Side-chain changes in an antibody Fv against a fructose PTS transporter subunit IIA

The target is the fructose PTS transporter subunit IIA from Bacilli, possibly a single domain of it: MEARDAIKRKLIKTNMNVTTKDEAFSELVSLLKNEGFVSDEGGFIKDIYLRESEGQTGIGNYIAIPHGKSSHVTEPAVVIGINSSEIPWETLDDNGVKVIVLFAVENDSIAAQEHL

The starting binder is an antibody Fv with a heavy chain (HC) and a light chain (LC): VH: EVQLQESGPSLVKPSQTLSLTCSVTGDSITSRYWSWIRKFPGNKLEYMGYISYRGKTYYHPSLKSRISITRDTSKNQHYLQLSSVTTEDTATYYCANLKKNYWGEGTLVTVSA VL: DIVLTQSPATLSVTPGDSVSLSCRASQSVFFQLHWYQQKSHESPRLLIKYADTLESGIPSRFSGSGSGTDFTLSINSVETEDFGMYFCQQGKSPPYTFGGGTKLEIK

The predicted pose of the binder on its target:
Amino acid sequence: MEARDAIKRKLIKTNMNVTTKDEAFSELVSLLKNEGFVSDEGGFIKDIYLRESEGQTGIGNYIAIPHGKSSHVTEPAVVIGINSSEIPWETLDDNGVKVIVLFAVENDSIAAQEHL
Amino acid sequence: EVQLQESGPSLVKPSQTLSLTCSVTGDSITSRYWSWIRKFPGNKLEYMGYISYRGKTYYHPSLKSRISITRDTSKNQHYLQLSSVTTEDTATYYCANLKKNYWGEGTLVTVSA
Amino acid sequence: DIVLTQSPATLSVTPGDSVSLSCRASQSVFFQLHWYQQKSHESPRLLIKYADTLESGIPSRFSGSGSGTDFTLSINSVETEDFGMYFCQQGKSPPYTFGGGTKLEIK
Repeated sequence: MEARDAIKRKLIKTNMNVTTKDEAFSELVSLLKNEGFVSDEGGFIKDIYLRESEGQTGIGNYIAIPHGKSSHVTEPAVVIGINSSEIPWETLDDNGVKVIVLFAVENDSIAAQEHL
Repeated sequence: EVQLQESGPSLVKPSQTLSLTCSVTGDSITSRYWSWIRKFPGNKLEYMGYISYRGKTYYHPSLKSRISITRDTSKNQHYLQLSSVTTEDTATYYCANLKKNYWGEGTLVTVSA
Repeated sequence: DIVLTQSPATLSVTPGDSVSLSCRASQSVFFQLHWYQQKSHESPRLLIKYADTLESGIPSRFSGSGSGTDFTLSINSVETEDFGMYFCQQGKSPPYTFGGGTKLEIK
């Protein structure tokens, strides 16, 4: 699935006003759950953090690209959050994050990827 | 494979500066945050601070007046300095990256007259 | 600072027993709670990350549970190599902190 196909206007939150990564994930994942893309908020958020431990998602210029590879994803999606202030985040340029592009992808299950 | 190795004097006199080197192989020190952690006699672990991708530092508030973490990117090393040491600074010192689960072997530093 | 309180301080068991170790946080760490084992003269060894995820290479007799403030490390059928210190560590916010440890010892 291409990222453009997964981006929908209803999955863009331009007026976030949170101060922590936890809060940012909670708001974005709640939106994914309410729109039917994720079945379990807590489980999905944990899978996002497991992916965070594998590599840095703060790519600099106030942007983060976290991934949630998870069995809790019912339909792949991209959710975008724009926050009013910098959120503390490990980034390649030591700045914080204001724009979060969260990728919700199905687990690495071969069956899920190979479905016609 | 990433490996971390601490080195430096094992004995330091009170009021002197404790200086340790962490040598990193298998990864660039500019691609991760690198931390120092120490374990006291009695099995208490203390997170001391980190140095970031661009060289910004974070220090535990209780150490902020005495601690310095620096690096030399050309040698792929980062350094811990702790000034004005006392016998209470006797500990095993580790360099680490907690998120990737990288730990050095640790080096015991004894502060004694 | 987020204080992590581990209990019991010492747990004496016979190999083959199943045990649970407790870690309580002074404020919510969500699920950013990790468990380490440390034997004498060794570096800490990560067992469980993010409350309940087994680190690669760790035996399946280890498991973790909990979220928020109350966390448990379980060892099903303790083996002789499992004796040593166990620490919880929170990764939610600096300064990252460790619990005071639980010593697992042979009875």

Numbering is sequential along each chain. Binder residues always carry HC or LC, and unprefixed residues belong to the target. The LC faces a helical surface that includes Asp22, Ile45, Lys46, Tyr49 and Leu50, while the HC mainly meets Gln56 and the acidic loop from Trp89 to Asp94. All structures and changes in binding described here are predictions, not measurements. Each mutant is built on and compared with the parent sequence, meaning the best design up to that point.

The first change is LC p.Phe30Trp, in CDR-L1, where the phenylalanine rests against Ile45. It is predicted to make a better binder, and the mutant becomes the parent sequence. The tryptophan lies against Asp22, so its larger ring probably helps by reaching a neighbouring helix.

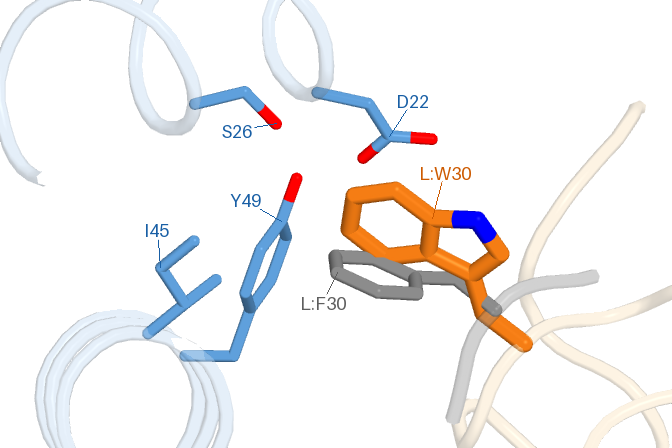
LC p.Phe30Trp near Asp22, Ile45 and Tyr49, with the old side chain gray, the new one orange and target residues blue. In every panel, a dashed line is a polar contact in that particular model; the text counts only contacts that most of the models share.

Next, HC p.Ser52Gly is paired with LC p.Val29Ile. The serine, in CDR-H2, hydrogen-bonds to Asp94, while the valine has no lasting contact with the target. Carrying both, the binder is predicted to bind better, and both are kept. HC Gly52 only grazes Asp94 and LC Ile29 stays out of contact, but the backbone of HC Lys56 gains a hydrogen bond to Asp94. Glycine may let the loop settle around the aspartate, although neither change can be credited alone.

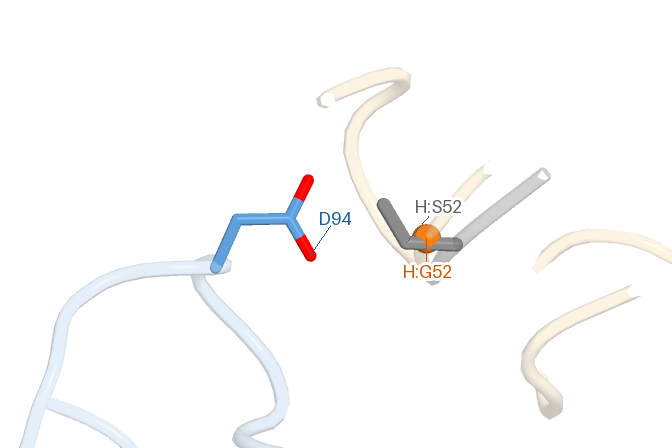
HC p.Ser52Gly beside Asp94.

LC p.Phe31Leu replaces a CDR-L1 ring that lies across Ile45, Lys46 and Tyr49. This mutant is modelled as a far worse binder than the parent sequence. Leucine reaches only Lys46. LC Trp30 shifts from Asp22 to Tyr49 and LC Gln32 gains a hydrogen bond to Tyr49, but LC Tyr50 loses both its contact with Lys46 and its bond to the Tyr49 backbone. Being hydrophobic is apparently not enough without the breadth of a ring.

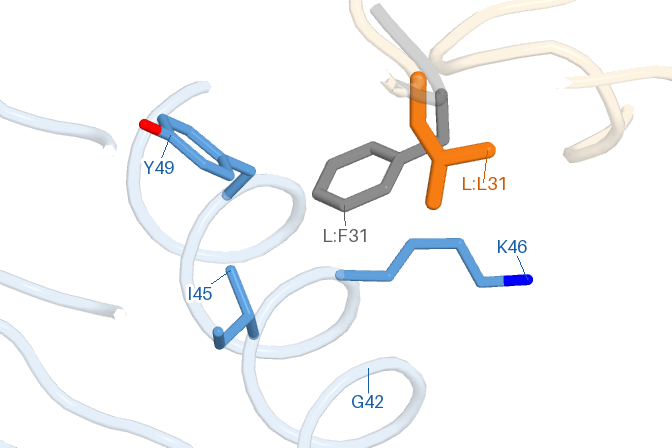
LC p.Phe31Leu with Ile45, Lys46 and Tyr49.

LC p.Phe31Gln puts a polar amide in place of the same ring. The change seems to hurt predicted binding badly. No reliable bound arrangement emerges, so there are no new contacts to read. A flexible, polar side chain is probably a poor cover for this largely nonpolar patch.

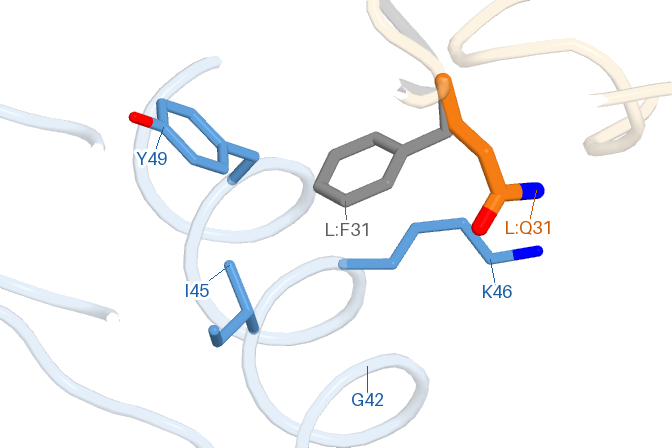
LC p.Phe31Gln laid onto the parent's pose, near Ile45, Lys46 and Tyr49.

In CDR-L2, LC p.Tyr50Asp replaces a tyrosine that touches Lys46, Tyr49 and Leu50 and hydrogen-bonds to the Tyr49 backbone. It is predicted to leave a much poorer binder, with no dependable placement on the target. Although Lys46 offers an opposite charge, a short carboxylate presumably cannot replace the ring's broad contact with the helix.

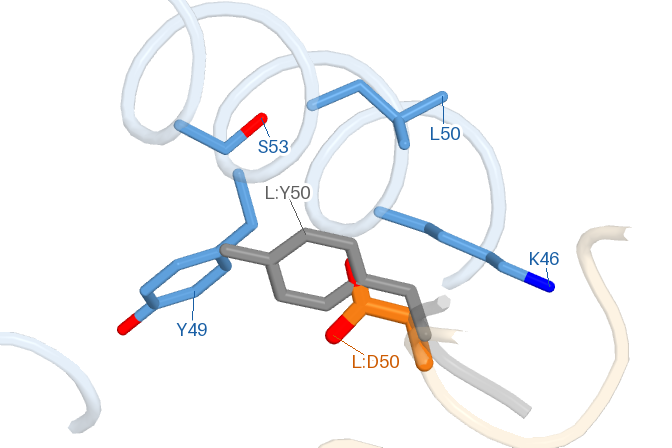
LC p.Tyr50Asp with Lys46, Tyr49, Leu50 and Ser53.

HC p.Lys100Ala trims a CDR-H3 lysine that by now only brushes Ser53 and Glu54. The mutant is expected to bind much like the parent sequence, which is retained. Alanine makes no persistent contact, and LC Gln32 and LC Tyr50 each give up an interaction with Tyr49. The lysine appears to add little, as is common for flexible charges at the edge of an interface.

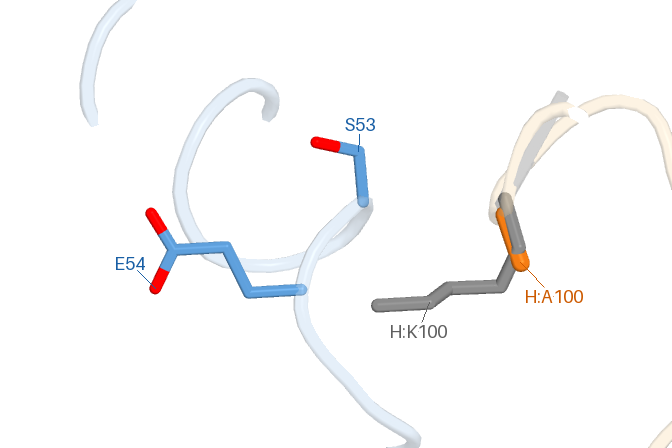
HC p.Lys100Ala near Ser53 and Glu54.

LC p.Asp52Ser removes a CDR-L2 aspartate that forms a salt bridge with Lys46. The mutant is computed to be about as good a binder as the parent sequence and is not adopted. Serine hydrogen-bonds to Lys46, and the backbone of LC Tyr50 now does too. Neutral polar partners seem able to stand in for the charge.

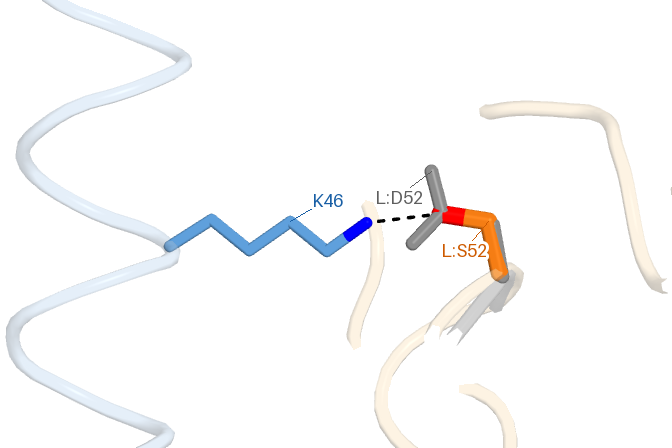
LC p.Asp52Ser beside Lys46.

LC p.Phe31Ser exchanges the ring over Ile45, Lys46 and Tyr49 for a small hydroxyl side chain. In the prediction, this change does serious harm, and the complex cannot be modelled with confidence. As with leucine and glutamine, the likely cost is the missing aromatic surface.

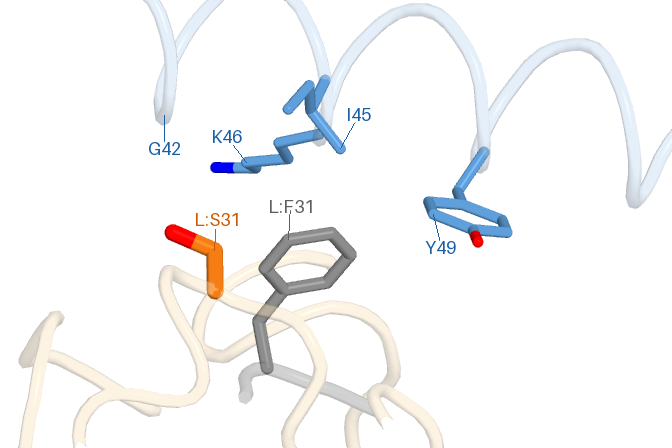
LC p.Phe31Ser with Ile45, Lys46 and Tyr49.

HC p.Tyr53Phe takes the hydroxyl off a CDR-H2 residue that lies against Gln56, Thr91 and Leu92 and bonds to Asp94 through its backbone. Predicted binding is essentially unchanged, so the parent sequence stands. Phenylalanine preserves these contacts and also touches Glu90, suggesting that the hydroxyl is dispensable.

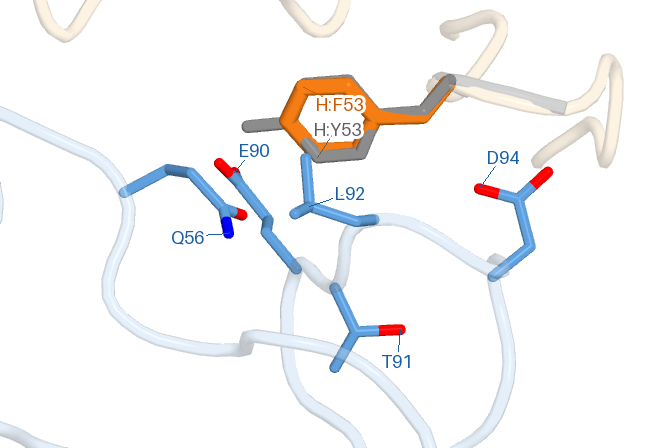
HC p.Tyr53Phe among Gln56, Glu90, Thr91, Leu92 and Asp94.

HC p.Gly52Lys puts a long, positive side chain where glycine just skims Asp94. With it, the binder is predicted to bind worse than the parent sequence. The lysine does lean on Asp94, but neighbouring HC Tyr53 loses Gln56, Thr91 and Leu92. The added bulk probably displaces the loop, costing more than the opposite charge returns.

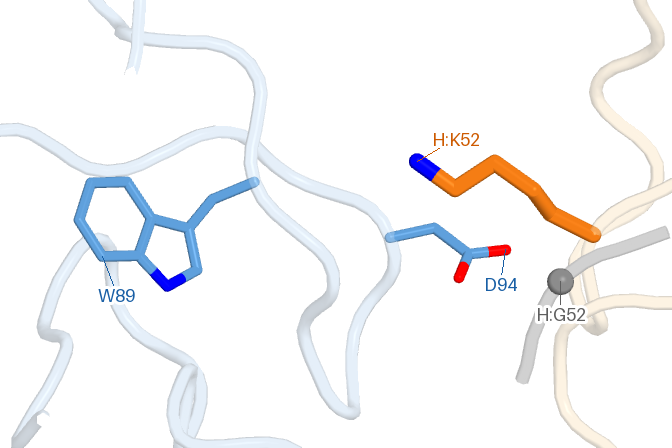
HC p.Gly52Lys near Trp89 and Asp94.

HC p.Tyr53Glu swaps the ring against Gln56, Thr91 and Leu92 for a carboxylate. This mutant is a far worse binder in the model, which finds no trustworthy pose for it. Repulsion is a plausible cause, since Glu90, Asp93 and Asp94 already make this loop strongly negative.

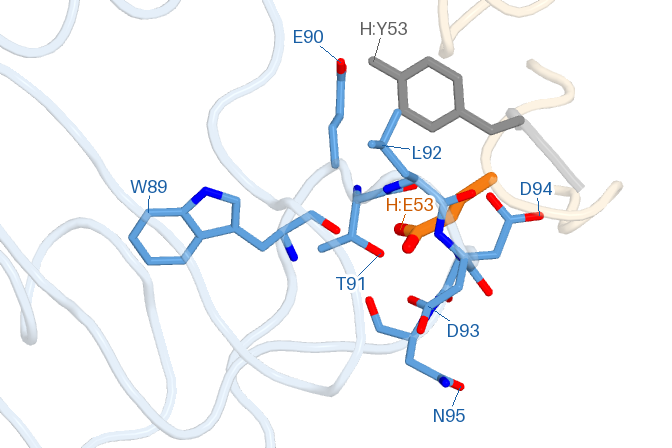
HC p.Tyr53Glu laid onto the parent's pose, beside the loop containing Glu90, Leu92, Asp93 and Asp94.

LC p.Tyr50Val places a small, branched hydrophobe where tyrosine spans Lys46, Tyr49 and Leu50. The change appears to weaken predicted binding sharply. Valine still touches Tyr49 and Leu50 but loses Lys46 and the bond to the Tyr49 backbone. LC Phe31 comes away from Ile45 and Tyr49, LC Trp30 picks up Tyr49, and HC Lys99 moves from Glu90 toward Glu52 and Gly55. Together with the aspartate mutant, this suggests that the tyrosine helps seat the whole interface.

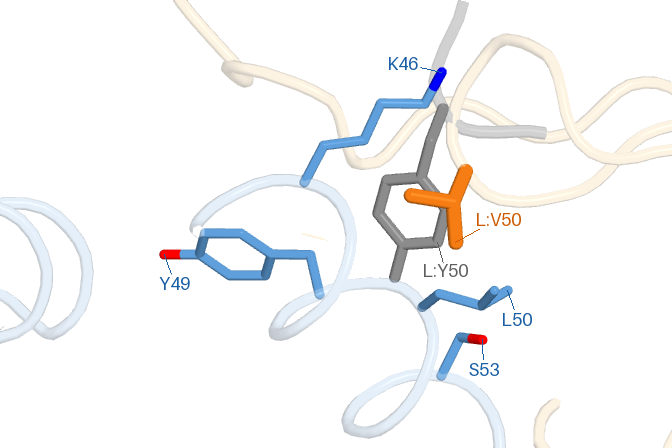
LC p.Tyr50Val with Lys46, Tyr49, Leu50 and Ser53.

HC p.Tyr33Phe and HC p.Arg54Lys come together. The tyrosine, in CDR-H1, rests on Glu90, while the arginine lies along Asp93 and Asp94 and bonds to Asp94 through its backbone. The pair is predicted to leave binding about where it was, and neither is carried forward. These contacts all survive, and the lysine adds Leu92. Keeping a ring at one position and a positive charge at the other apparently suffices.

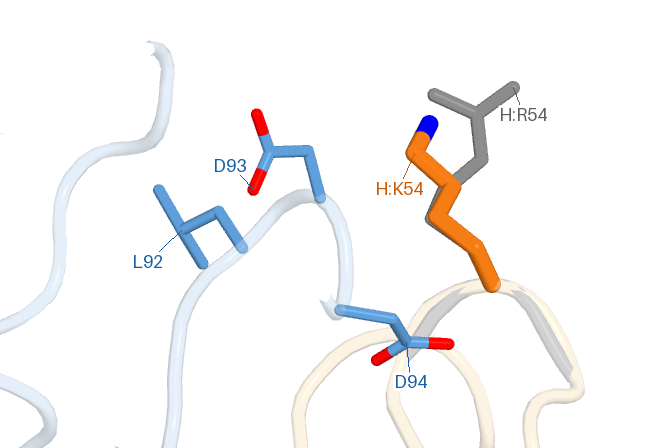
HC p.Arg54Lys beside Leu92, Asp93 and Asp94.

HC p.Tyr53Arg replaces the ring touching Gln56, Thr91 and Leu92 with a long, positive side chain. This mutant is expected to bind better and becomes the parent sequence. Arginine hydrogen-bonds to Gln56 while keeping the Leu92 contact and the backbone bond to Asp94. HC Tyr33 also gains hydrogen bonds to Asp94 and the Thr91 backbone. Arginine likely covers Leu92 much as either ring does, while bringing a charge that, unlike glutamate's, complements the loop.

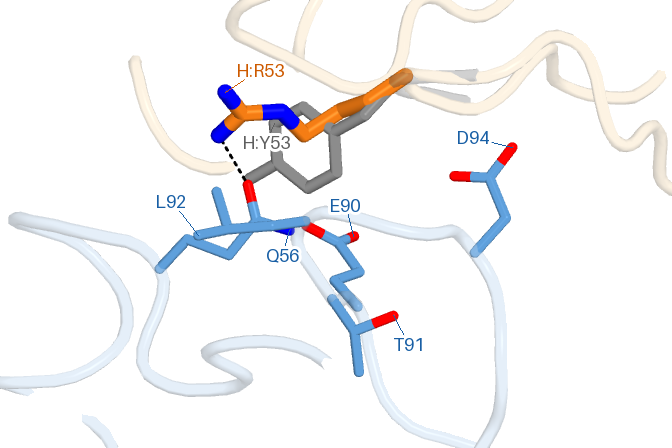
HC p.Tyr53Arg among Gln56, Glu90, Thr91, Leu92 and Asp94.

HC p.Tyr33Leu is combined with LC p.Gln32Gly. The tyrosine touches Glu90 and bonds to Thr91 and Asp94, while the CDR-L1 glutamine now hydrogen-bonds to Asp22 and lies against Tyr49. The double mutant is modelled as a worse binder. Leucine keeps only Glu90, glycine makes no stable contact, and LC Tyr50 loses Lys46. HC Arg53 gains a salt bridge with Glu90, which apparently does not make up the difference. This mutant alone cannot tell which change is responsible.

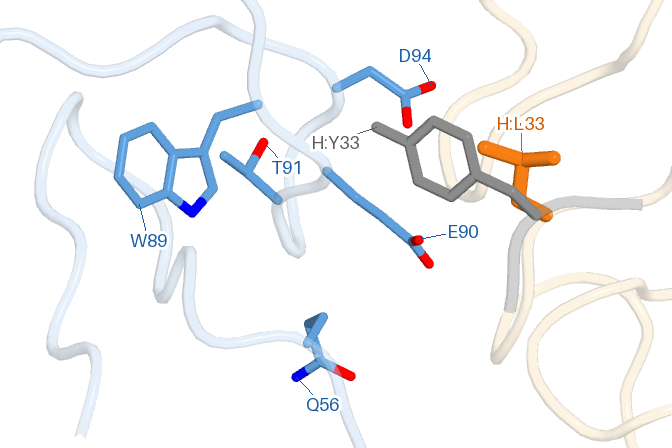
HC p.Tyr33Leu with Glu90, Thr91 and Asp94.

LC p.Gln32His puts an imidazole in place of the amide between Asp22 and Tyr49. The change seems to help predicted binding and joins the parent sequence. Histidine keeps the hydrogen bond to Asp22 and the contact with Tyr49, and now also sits snugly against Asp22. A flat, polar ring may fill this space better while preserving the bond.

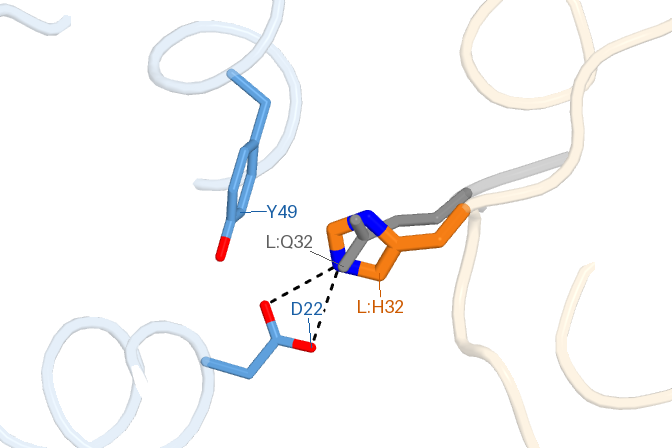
LC p.Gln32His with Asp22 and Tyr49.

LC p.Phe31Ser is now paired with LC p.Thr53Ile. The phenylalanine still covers Ile45, Lys46 and Tyr49, and the CDR-L2 threonine touches Leu50. Together they are predicted to give a much poorer binder. Isoleucine contacts Lys46 and Leu50, and LC Tyr50 regains its bond to the Tyr49 backbone. However, serine scarcely reaches Lys46, LC His32 loses Asp22, and LC Lys49 loses Leu50. Since the serine was very damaging on its own, it is the likely cause, and isoleucine does not rescue it.

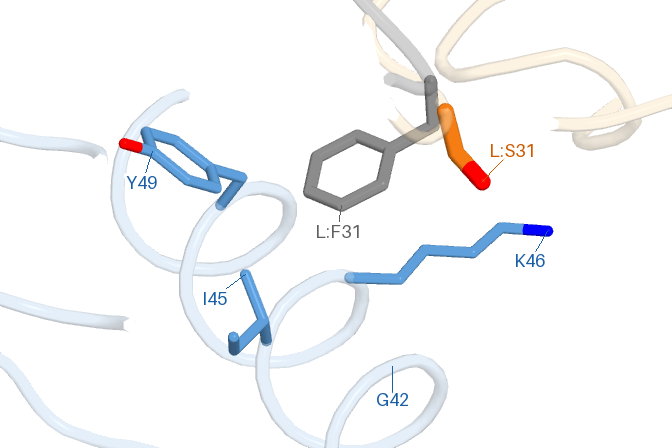
LC p.Phe31Ser with Gly42, Ile45, Lys46 and Tyr49.

HC p.Tyr33Ile replaces the tyrosine that rests on Glu90 and bonds to Thr91 and Asp94. The mutant is computed to bind about like the parent sequence, which stays in place. Isoleucine keeps Glu90 but not the hydrogen bonds. HC Arg53 forms a salt bridge with Glu90, and HC Lys99 is no longer close to the like charge of Lys21, which may offset that loss. This tolerance hints, without proving it, that LC p.Gln32Gly was the costly partner of HC p.Tyr33Leu.

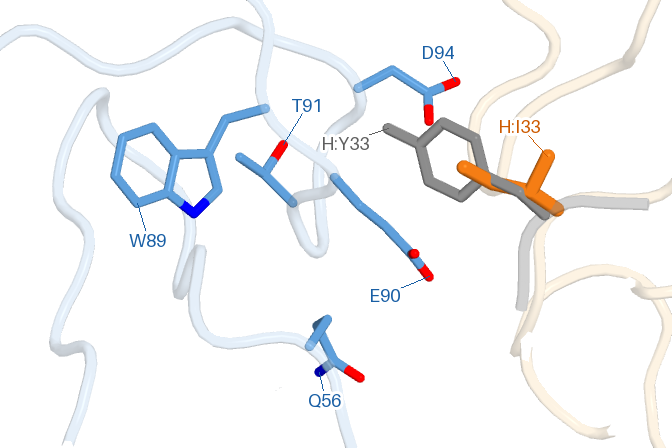
HC p.Tyr33Ile with Glu90, Thr91 and Asp94.

The best design overall carries HC p.Ser52Gly and p.Tyr53Arg with LC p.Val29Ile, p.Phe30Trp and p.Gln32His. It has a confidently modelled interface and is predicted to bind far better than the starting Fv: VH: EVQLQESGPSLVKPSQTLSLTCSVTGDSITSRYWSWIRKFPGNKLEYMGYIGRRGKTYYHPSLKSRISITRDTSKNQHYLQLSSVTTEDTATYYCANLKKNYWGEGTLVTVSA VL: DIVLTQSPATLSVTPGDSVSLSCRASQSIWFHLHWYQQKSHESPRLLIKYADTLESGIPSRFSGSGSGTDFTLSINSVETEDFGMYFCQQGKSPPYTFGGGTKLEIK

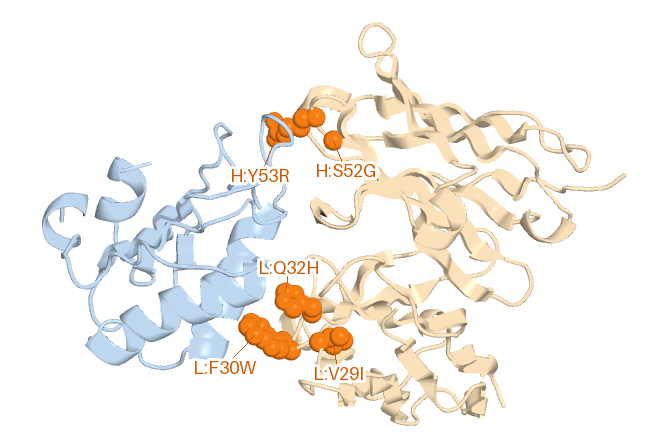
The final complex, with the target pale blue, the binder pale orange and the side chains that differ from the start as orange spheres.

On the helical side of this target, the predictions favor aromatic rings. LC Phe31 and LC Tyr50 carry the contact with Ile45, Lys46, Tyr49 and Leu50, and every smaller replacement tried, whether polar, acidic or aliphatic, is heavily penalized. Beside them, tryptophan at LC 30 and a hydrogen-bonding histidine at LC 32 extend the interface over Asp22, which also forms a salt bridge with LC Lys92. At LC 52, either aspartate or serine serves as a partner for Lys46.

On the acidic loop, the predictions favor a close-fitting CDR-H2 whose backbone from HC 53 to HC 56 hydrogen-bonds to Asp94. That goes with glycine at HC 52, arginine ahead of an aromatic ring at HC 53, and arginine or lysine at HC 54. HC Lys99 pairs with Glu90, while HC 33 and HC 100 appear more forgiving. The things to avoid are losing either central LC ring, placing an acid at HC 53, and crowding HC 52 with a long side chain, even one of complementary charge.